# Shaping a minibinder against a PaaI family thioesterase

An arginine stands among leucines and isoleucines on a helix near the C-terminus of this target, a PaaI family thioesterase from Myxococcia. It marks one side of the site occupied by a 70-residue minibinder with three helices and an N-terminal loop. All structures here were predicted, and every outcome came from scoring those modelled interfaces, not from measurement.

Target sequence: MTASKKYAIEPLFGEPASIDLVDHIPHCRYLDIEMVSAWPCEATAKVPYREELVGDPSRGVVFGGVITTLIDQTCGVATLCSLEELAAIATIDLRIDYLRAAEPGLDLVCRAECYKLTKHVAFLRAVAFDRSIDDPFASTVGTFMIGANPTEQPLKKLAEERIRAAGRK

Starting binder: GSSFFFFFSTETFVEFLPRLVEPYQKAEAEEDEDPEEAERLMRRIISFARFFLDNFGPEALEELFDRALS

In silico complex, binder last:
């Protein structure tokens, strides 16, 4: 066994993951998306059930935008879980196959995996489920762009100064 | 594609930064045994700081260092 890959956000891995999702994106705050776990190249998140998430109260069908947002956010975190150095990412494409309606009254869960990583593109697959991952209501493949992360001398100097100051305490 | 950029809270970053810095400080103290380790760990800190800067701006980055490393 060689030294394992050093992941950029390794300190945040776990179940529950040490990741608190967004204060500053209103639709994510409205949905109360919670991280469940983060591991190398993999993330699981959930949306706790609320009646406001359904499009037709008489049928209890969850808005498609809720499901799309959960999947997109979970895939984004899984992409960050695959990187050796943190970088900006952006969704290029998500193809979501809706296999059935999500069951009313249940939390919505998404597990995403980055299964291939190139210099500029991450390749994702994910499933969304309510009761069991073995019976998903949606299945996804997608791609994310990975931005450049060049070394920055001013940031290095700032970091060194602040770390040195903290060490002197 | 989608303008999907940022989904970590500032509190996650405040808790995260010390976990990057402590290994770096240890590696720096032992640099003559593995000088490339200290450099690698500093690059991780820089990439984290860059990601935070791009998401929250320079004033927030200064506050991050103050809060996380005070």
């Amino acid at each position: 066994m060689t030294a394992s890959k050093k992941y950029a956000i390794e300190p945040l891995f776990g179940e529950p993951a040490s990741i608190d999702l967004v204060d500053h994106i209103p639709h994510c705050r409205y949905l109360d998306i919670e991280m469940v776990s983060a591991w190398p190249c993999e993330a699981t998140a959930k949306v706790p059930y609320r009646e406001e998430l359904v499009g037709d109260p008489s049928r209890g069908v969850v808005f498609g935008g809720v499901i799309t947002t959960l999947i997109d956010q979970t895939c984004g975190v899984a992409t960050l879980c695959s990187l050796e150095e943190l970088a900006a990412i952006a969704t290029i494409d998500l193809r979501i196959d809706y296999l059935r309606a999500a069951e009313p009254g249940l939390d919505l869960v998404c597990r995403a995996e980055c299964y291939k990583l190139t210099k500029h593109v991450a390749f994702l697959r994910a499933v969304a489920f309510d009761r069991s991952i073995d019976d998903p209501f949606a299945s996804t493949v997608g791609t994310f762009m990975i931005g450049a992360n060049p070394t920055e001398q001013p940031l290095k100097k700032l970091a060194e100064e602040r770390i040195r100051a903290a060490g002197r305490k | 594609g989608s303008s999907f950029f940022f989904f970590f809270s500032t509190e996650t970053f405040v808790e995260f930064l010390p976990r990057l810095v402590e290994p770096y400080q240890k590696a720096e103290a032992e640099e003559d045994e593995d000088p490339e380790e200290a450099e690698r760990l500093m690059r991780r800190i820089i990439s984290f700081a860059r990601f935070f800067l791009d998401n929250f701006g320079p004033e927030a980055l200064e506050e991050l260092f103050d809060r996380a490393l005070s």

In the starting model, the binder's loop and first helix lay against target Ile9, Pro11, Leu12, Asp20 and Leu80. Its second helix crossed target Glu85 and Leu86, and its third ran beside the arginine, Arg162. Each design was made from, and compared with, the best so far, called the template. Substitutions always refer to the binder.

## Design 1: Phe7Glu/Ala49Met

Loop residue Phe7 sat among target Leu21, Gly76, Val77, Leu80 and Ile89, while Ala49 in helix 2 touched target Leu155. The pair was predicted to impair binding, and the model found no reliable placement. Burying a carboxylate in that hydrophobic patch was probably costly, although methionine may also have crowded Leu155.

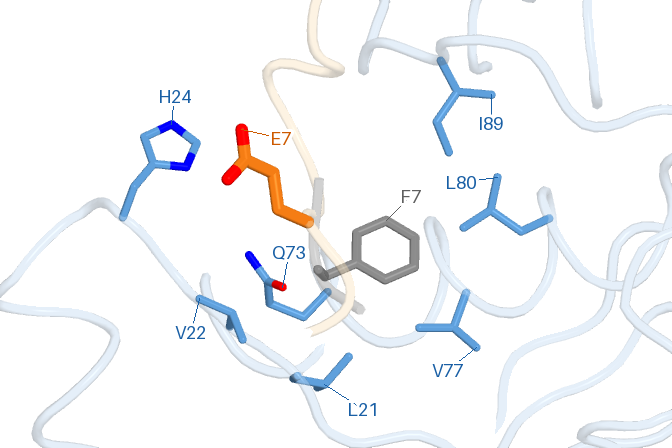
Phe7Glu near target Leu21, Val77, Leu80 and Ile89, with the old side chain gray, the new one orange and target residues blue. Each close-up shows one of several predicted models, with close polar atoms joined by dashes; the description keeps to bonds found in a majority of the models.

## Design 2: Arg43Glu

Arg43 in helix 2 formed a salt bridge with target Glu85. Reversing its charge was predicted to be deleterious. The complex became uncertain, presumably because an attraction had turned into repulsion between carboxylates.

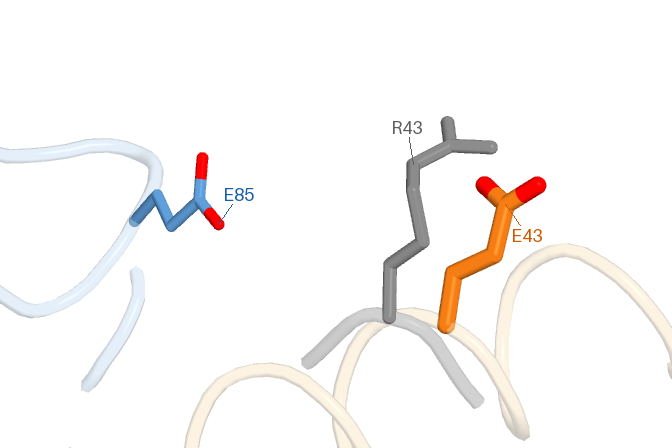
Arg43Glu beside target Glu85.

## Design 3: Phe48Ala

Phe48, also in helix 2, only grazed target Leu86. The alanine variant was far superior by the score and became the template. Ala48 was just as peripheral, but binder Phe16 now reached target Leu86, Phe51 reached Leu80, and Leu69 reached Ala166, while Arg40 left Lys6. Removing a bulky ring may have let its neighbours settle against the target.

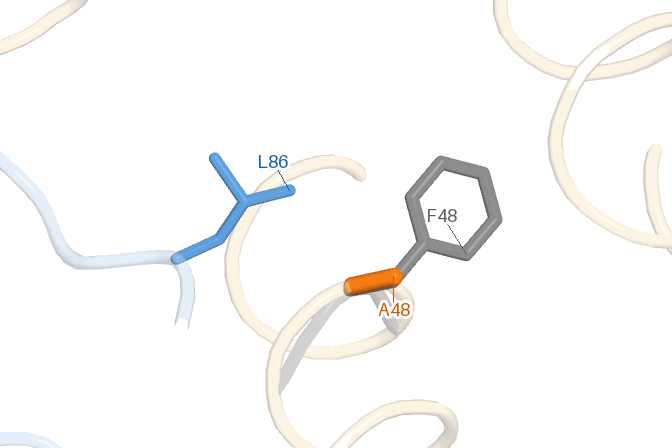
Phe48Ala beside target Leu86.

## Design 4: Tyr24Leu/Phe56Arg

Tyr24 in helix 1 rested on target Ile163, and Phe56 in helix 2 had no persistent partner in this template. The design was much less likely to bind, by the model, and had no dependable pose. Leucine may have covered Ile163 poorly, or arginine may have disturbed the binder's own packing.

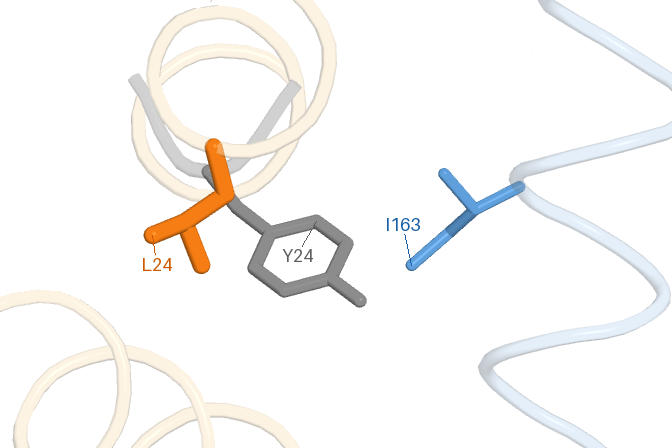
Tyr24Leu near target Ile163, with the variant laid onto the earlier design's pose.

## Design 5: Phe7Tyr

In this template, Phe7 contacted target Leu21, Gln73 and Val77. Adding a hydroxyl was predicted to be neutral, and the template was kept. Tyr7 only brushed target Leu21 and Val22, while binder Glu15 gained a hydrogen bond to target Ser18. The exact seating of this ring apparently mattered little.

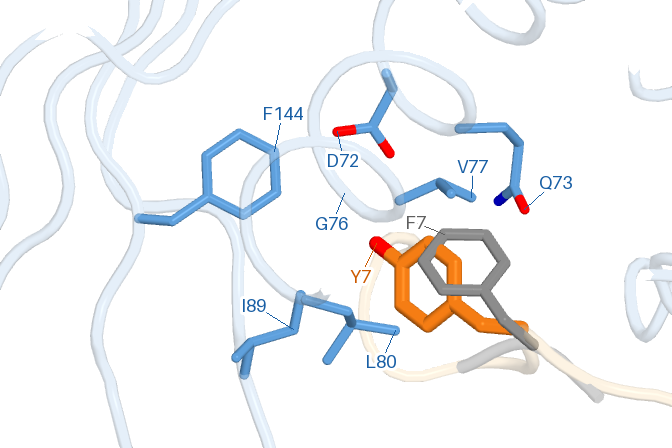
Phe7Tyr near target Gln73, Val77, Leu80 and Ile89.

## Design 6: Phe6Trp/Phe8Asp

In the loop, Phe6 skimmed target Gln73, whereas Phe8 nestled against target Ile9, Leu12 and Ile19. These substitutions were predicted to impair binding severely, and the binder could not be placed with confidence. Aspartate among aliphatic side chains is the likelier cause, though the larger tryptophan was never tested alone.

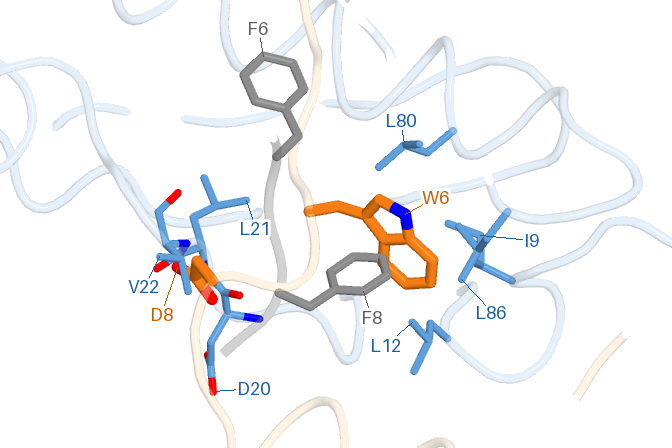
Phe6Trp/Phe8Asp near target Ile9, Leu12 and Leu21, with the variant laid onto the earlier design's pose.

## Design 7: Arg40Trp/Arg44Tyr

In helix 2, Arg40 had no lasting target contact, while Arg44 hydrogen-bonded to the backbone of target Lys6 and Glu84. The double aromatic variant was far inferior by the score, with no convincing pose. A long, flexible arginine can reach backbone carbonyls that a rigid ring may miss, but Trp40 could share the blame.

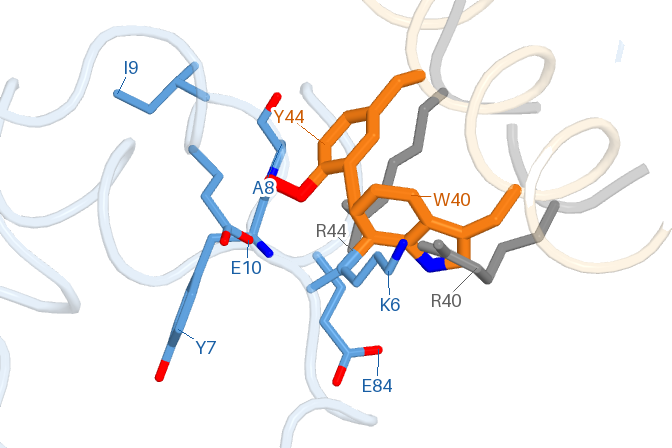
Arg40Trp/Arg44Tyr near target Lys6, Tyr7 and Glu84.

## Design 8: Arg19Gln/Arg44His

Arg19 in helix 1 lay against target Pro11 and hydrogen-bonded to its backbone; Arg44 bridged the backbones of target Lys6 and Glu84. This pair was predicted to be deleterious. Gln19 still touched Pro11 but lost the hydrogen bond. His44 kept the Glu84 bond and touched target Ala8 and Glu85, but no longer bonded to Lys6. Shorter reach at either position could explain the decline.

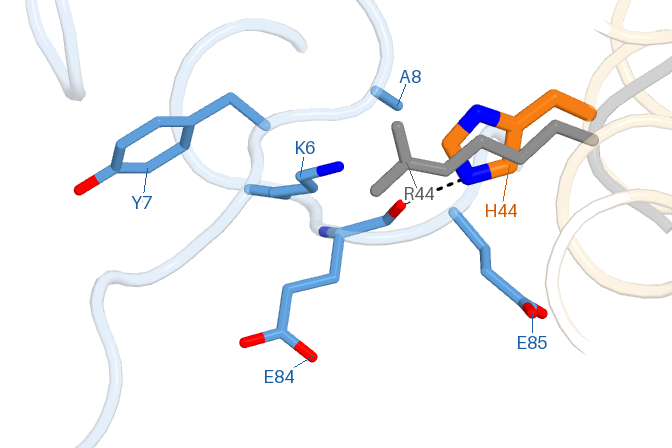
Arg44His near target Lys6, Ala8, Glu84 and Glu85.

## Design 9: Thr12Ile/Phe16Leu

In helix 1, Thr12 touched target Leu12 and hydrogen-bonded to the backbone of target Asp20. Phe16 covered target Ile9, Pro11, Leu12 and Leu86. The design was less likely to bind, by the model, and its pose shifted. Ile12 met target Ile19 and Leu21 instead, Leu16 kept all but Leu86, and binder Phe8 left its hydrophobic patch. Losing the threonine hydroxyl may have unmoored this segment.

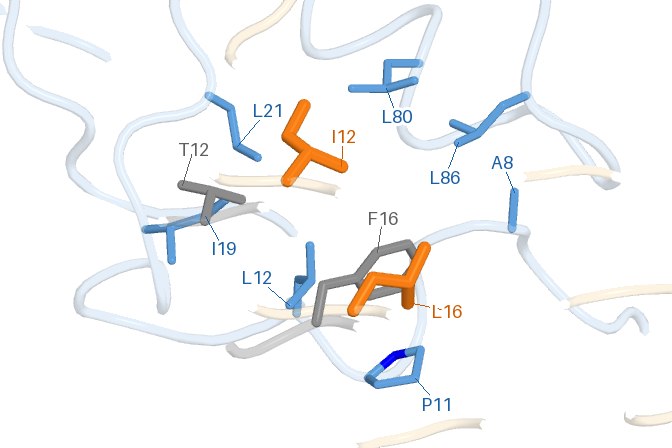
Thr12Ile/Phe16Leu near target Pro11, Leu12, Ile19 and Leu21.

## Design 10: Phe4Leu/Phe16Trp

Loop residue Phe4 lay along target Ala88, Ile89 and Ala90, making a backbone hydrogen bond with Ile89. Phe16 occupied the patch around target Pro11. The combination was predicted to be strongly deleterious and yielded no trustworthy complex. Tryptophan may have been too large for the patch, or leucine may have unsettled the loop.

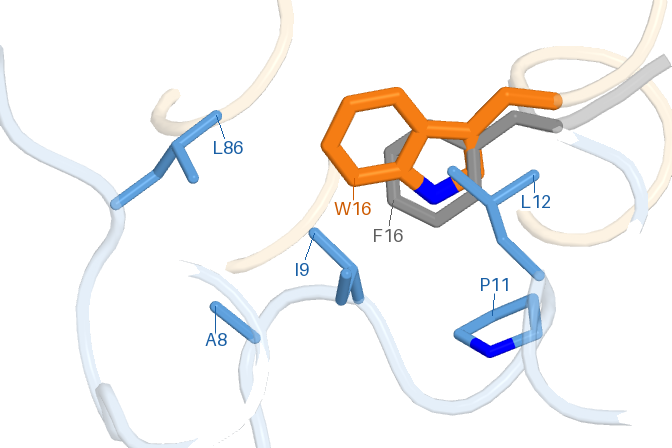
Phe16Trp near target Ile9, Pro11, Leu12 and Leu86.

## Design 11: Phe4Ser

Here Phe4, with its contacts to target Ala88 through Ala90, was replaced alone. The design was about level with the template by the score and was not adopted. Ser4 made only a glancing contact with target Ile25. The ring thus seemed dispensable, which points tentatively to Trp16 as the problem in design 10.

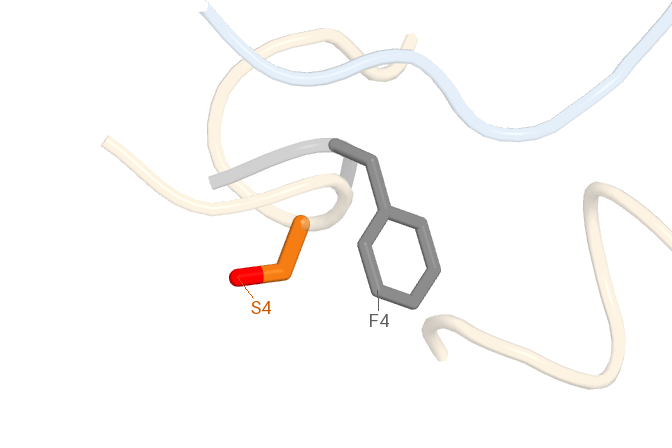
Phe4Ser, with the old binder laid onto the new pose and no target residue close enough to be drawn.

## Design 12: Phe7Tyr/Phe16Leu

Phe7 touched target Leu21, Gln73 and Val77, and Phe16 spanned target Ile9, Pro11, Leu12 and Leu86. Together the substitutions were predicted to improve binding, and this became the template. Tyr7 contacted target His24 and formed a backbone-to-backbone hydrogen bond with Val22. Leu16 retained Ile9, Pro11 and Leu12, while binder Ser9 gained hydrogen bonds to target Asp20.

Since Tyr7 alone had been neutral, the gain probably arose from Leu16 or from the combination. It also cast suspicion on Ile12 in design 9.

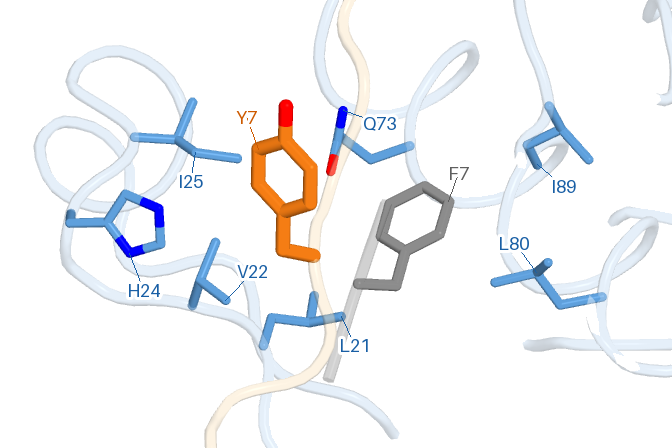
Phe7Tyr near target Leu21, Val22, His24 and Gln73.

## Design 13: Arg19Leu/Ser47Met

Arg19 still hydrogen-bonded to the backbone of target Pro11. Ser47 in helix 2 fitted against target Glu85 and Leu86, bonding to the latter's backbone. This design was far less likely to bind, by the model, and its placement was unresolved. Both substitutions removed side-chain hydrogen-bond donors, and methionine also added bulk at a close approach.

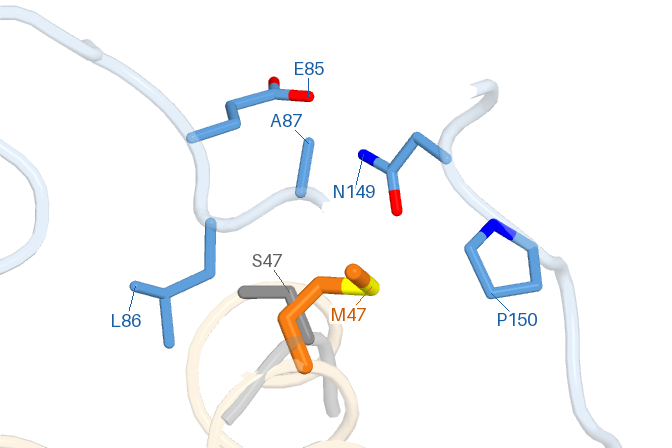
Ser47Met near target Glu85, Leu86 and Ala87.

## Design 14: Ser47Val

Ser47, hydrogen-bonded to the backbone of target Leu86, was now changed alone. Valine was predicted to impair binding greatly. It still touched target Glu85 and Leu86, but the hydrogen bond vanished, as did binder Arg43's packing against Glu85 and Arg44's bond to target Lys6. The position apparently needed a small hydroxyl-bearing side chain, which would also account for design 13.

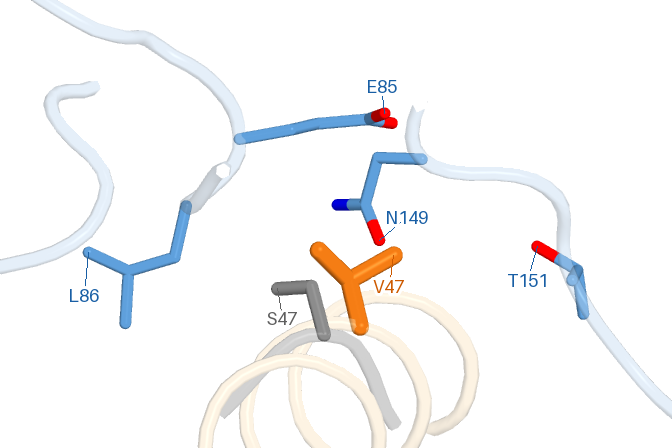
Ser47Val near target Glu85, Leu86, Asn149 and Thr151.

## Design 15: Glu15Tyr/Leu61Phe

Glu15 in helix 1 scarcely reached target Leu12 and Ser18, and Leu61 in helix 3 leaned on target Leu158. The pair was predicted to be beneficial and was carried forward as the template. Tyr15 lay against both Leu12 and Ser18, and Phe61 spanned target Leu155 and Leu158. Binder Phe8 and Thr12 regained target Leu12, although Ser9 and Arg19 lost hydrogen bonds. Broader nonpolar coverage plausibly outweighed those losses, but either ring could have been responsible.

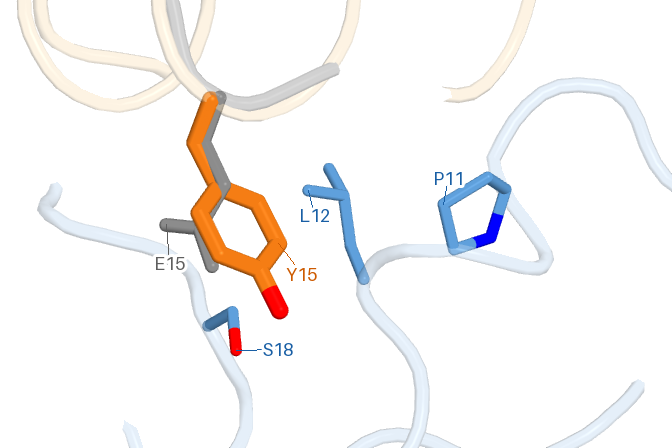
Glu15Tyr near target Pro11, Leu12 and Ser18.

## Design 16: Tyr15Arg

Tyr15, resting on target Leu12 and Ser18, became arginine. The result was inferior by the score. Arg15 formed a salt bridge with target Asp20 and hydrogen bonds to the backbone of Ala17 and Ser18, yet it left Leu12, as did binder Phe8 and Thr12. Exposed polar contacts, which compete with water, seemingly could not replace burial of that leucine.

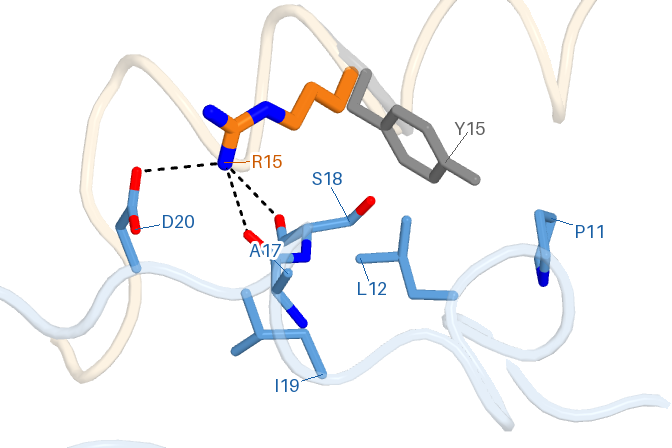
Tyr15Arg near target Leu12, Ala17, Ser18 and Asp20.

## Design 17: Glu11Ser/Ala49Leu

Glu11 in helix 1 sat close to the like-charged target Asp20, and Ala49 touched target Leu155. The design was less likely to bind, by the model. Ser11 removed the charge opposition but hardly met Asp20, and Leu49 found no partner beyond Leu155. In the loop, Phe6 took over target Gln73 and Gly76 from Tyr7. These contacts do not clearly explain the decline, though crowding at position 49 would also fit design 1.

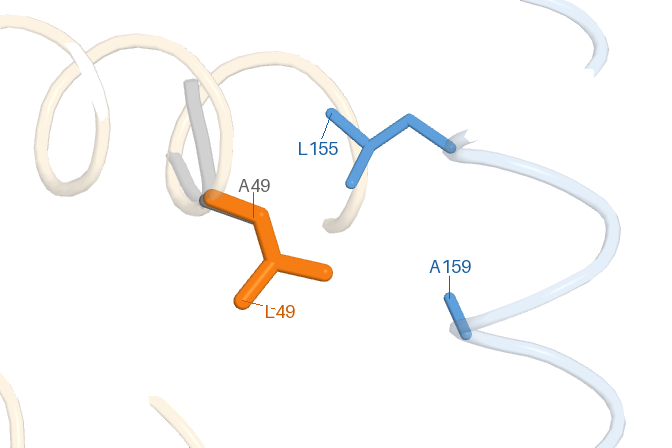
Ala49Leu near target Leu155 and Ala159.

## The best design and what the target favors

Design 15 was the best overall, carrying Phe7Tyr/Glu15Tyr/Phe16Leu/Phe48Ala/Leu61Phe. It was far superior to the start by the score, with a confidently predicted interface.

Final binder: GSSFFFYFSTETFVYLLPRLVEPYQKAEAEEDEDPEEAERLMRRIISAARFFLDNFGPEAFEELFDRALS

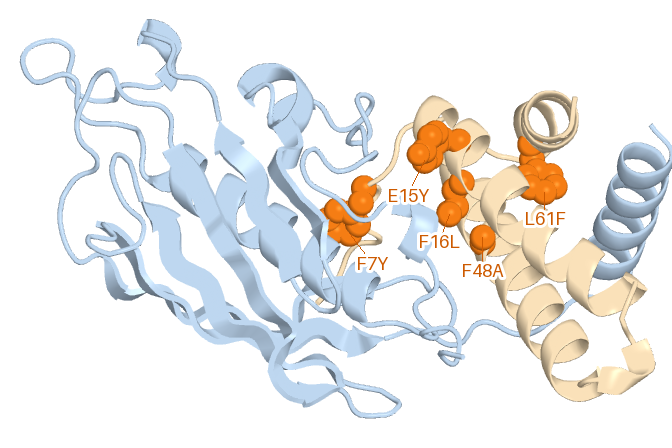
The whole final complex, with the target pale blue, the binder pale orange and side chains that differ from the start as orange spheres.

The predictions favor nonpolar cover for target Ile9, Pro11 and Leu12, supplied by binder Phe8, Tyr15 and Leu16, with Thr12 bonding to the backbone of target Asp20. They accept either phenylalanine or tyrosine at binder position 7, near target Leu80 and Ile89. Along the target's Glu84 to Leu86 loop, they favor a positive charge at binder position 43, serine at 47 and little bulk at 48, probably with a long hydrogen-bond donor at 44.

On the target's C-terminal helix, the final model placed binder Phe61 over Leu155 and Leu158, and Tyr24 against Ile163. Binder Glu62 and Asp66 paired with target Arg162, although neither was varied.

The clearest things to avoid, by these predictions, are an acid facing target Glu85, a hydrophobic replacement for binder Ser47, and giving up cover of target Leu12 for surface polar contacts. Acids at binder positions 7 and 8, tryptophan at 16 and larger residues at 49 also look unfavorable, but were tested only alongside other substitutions.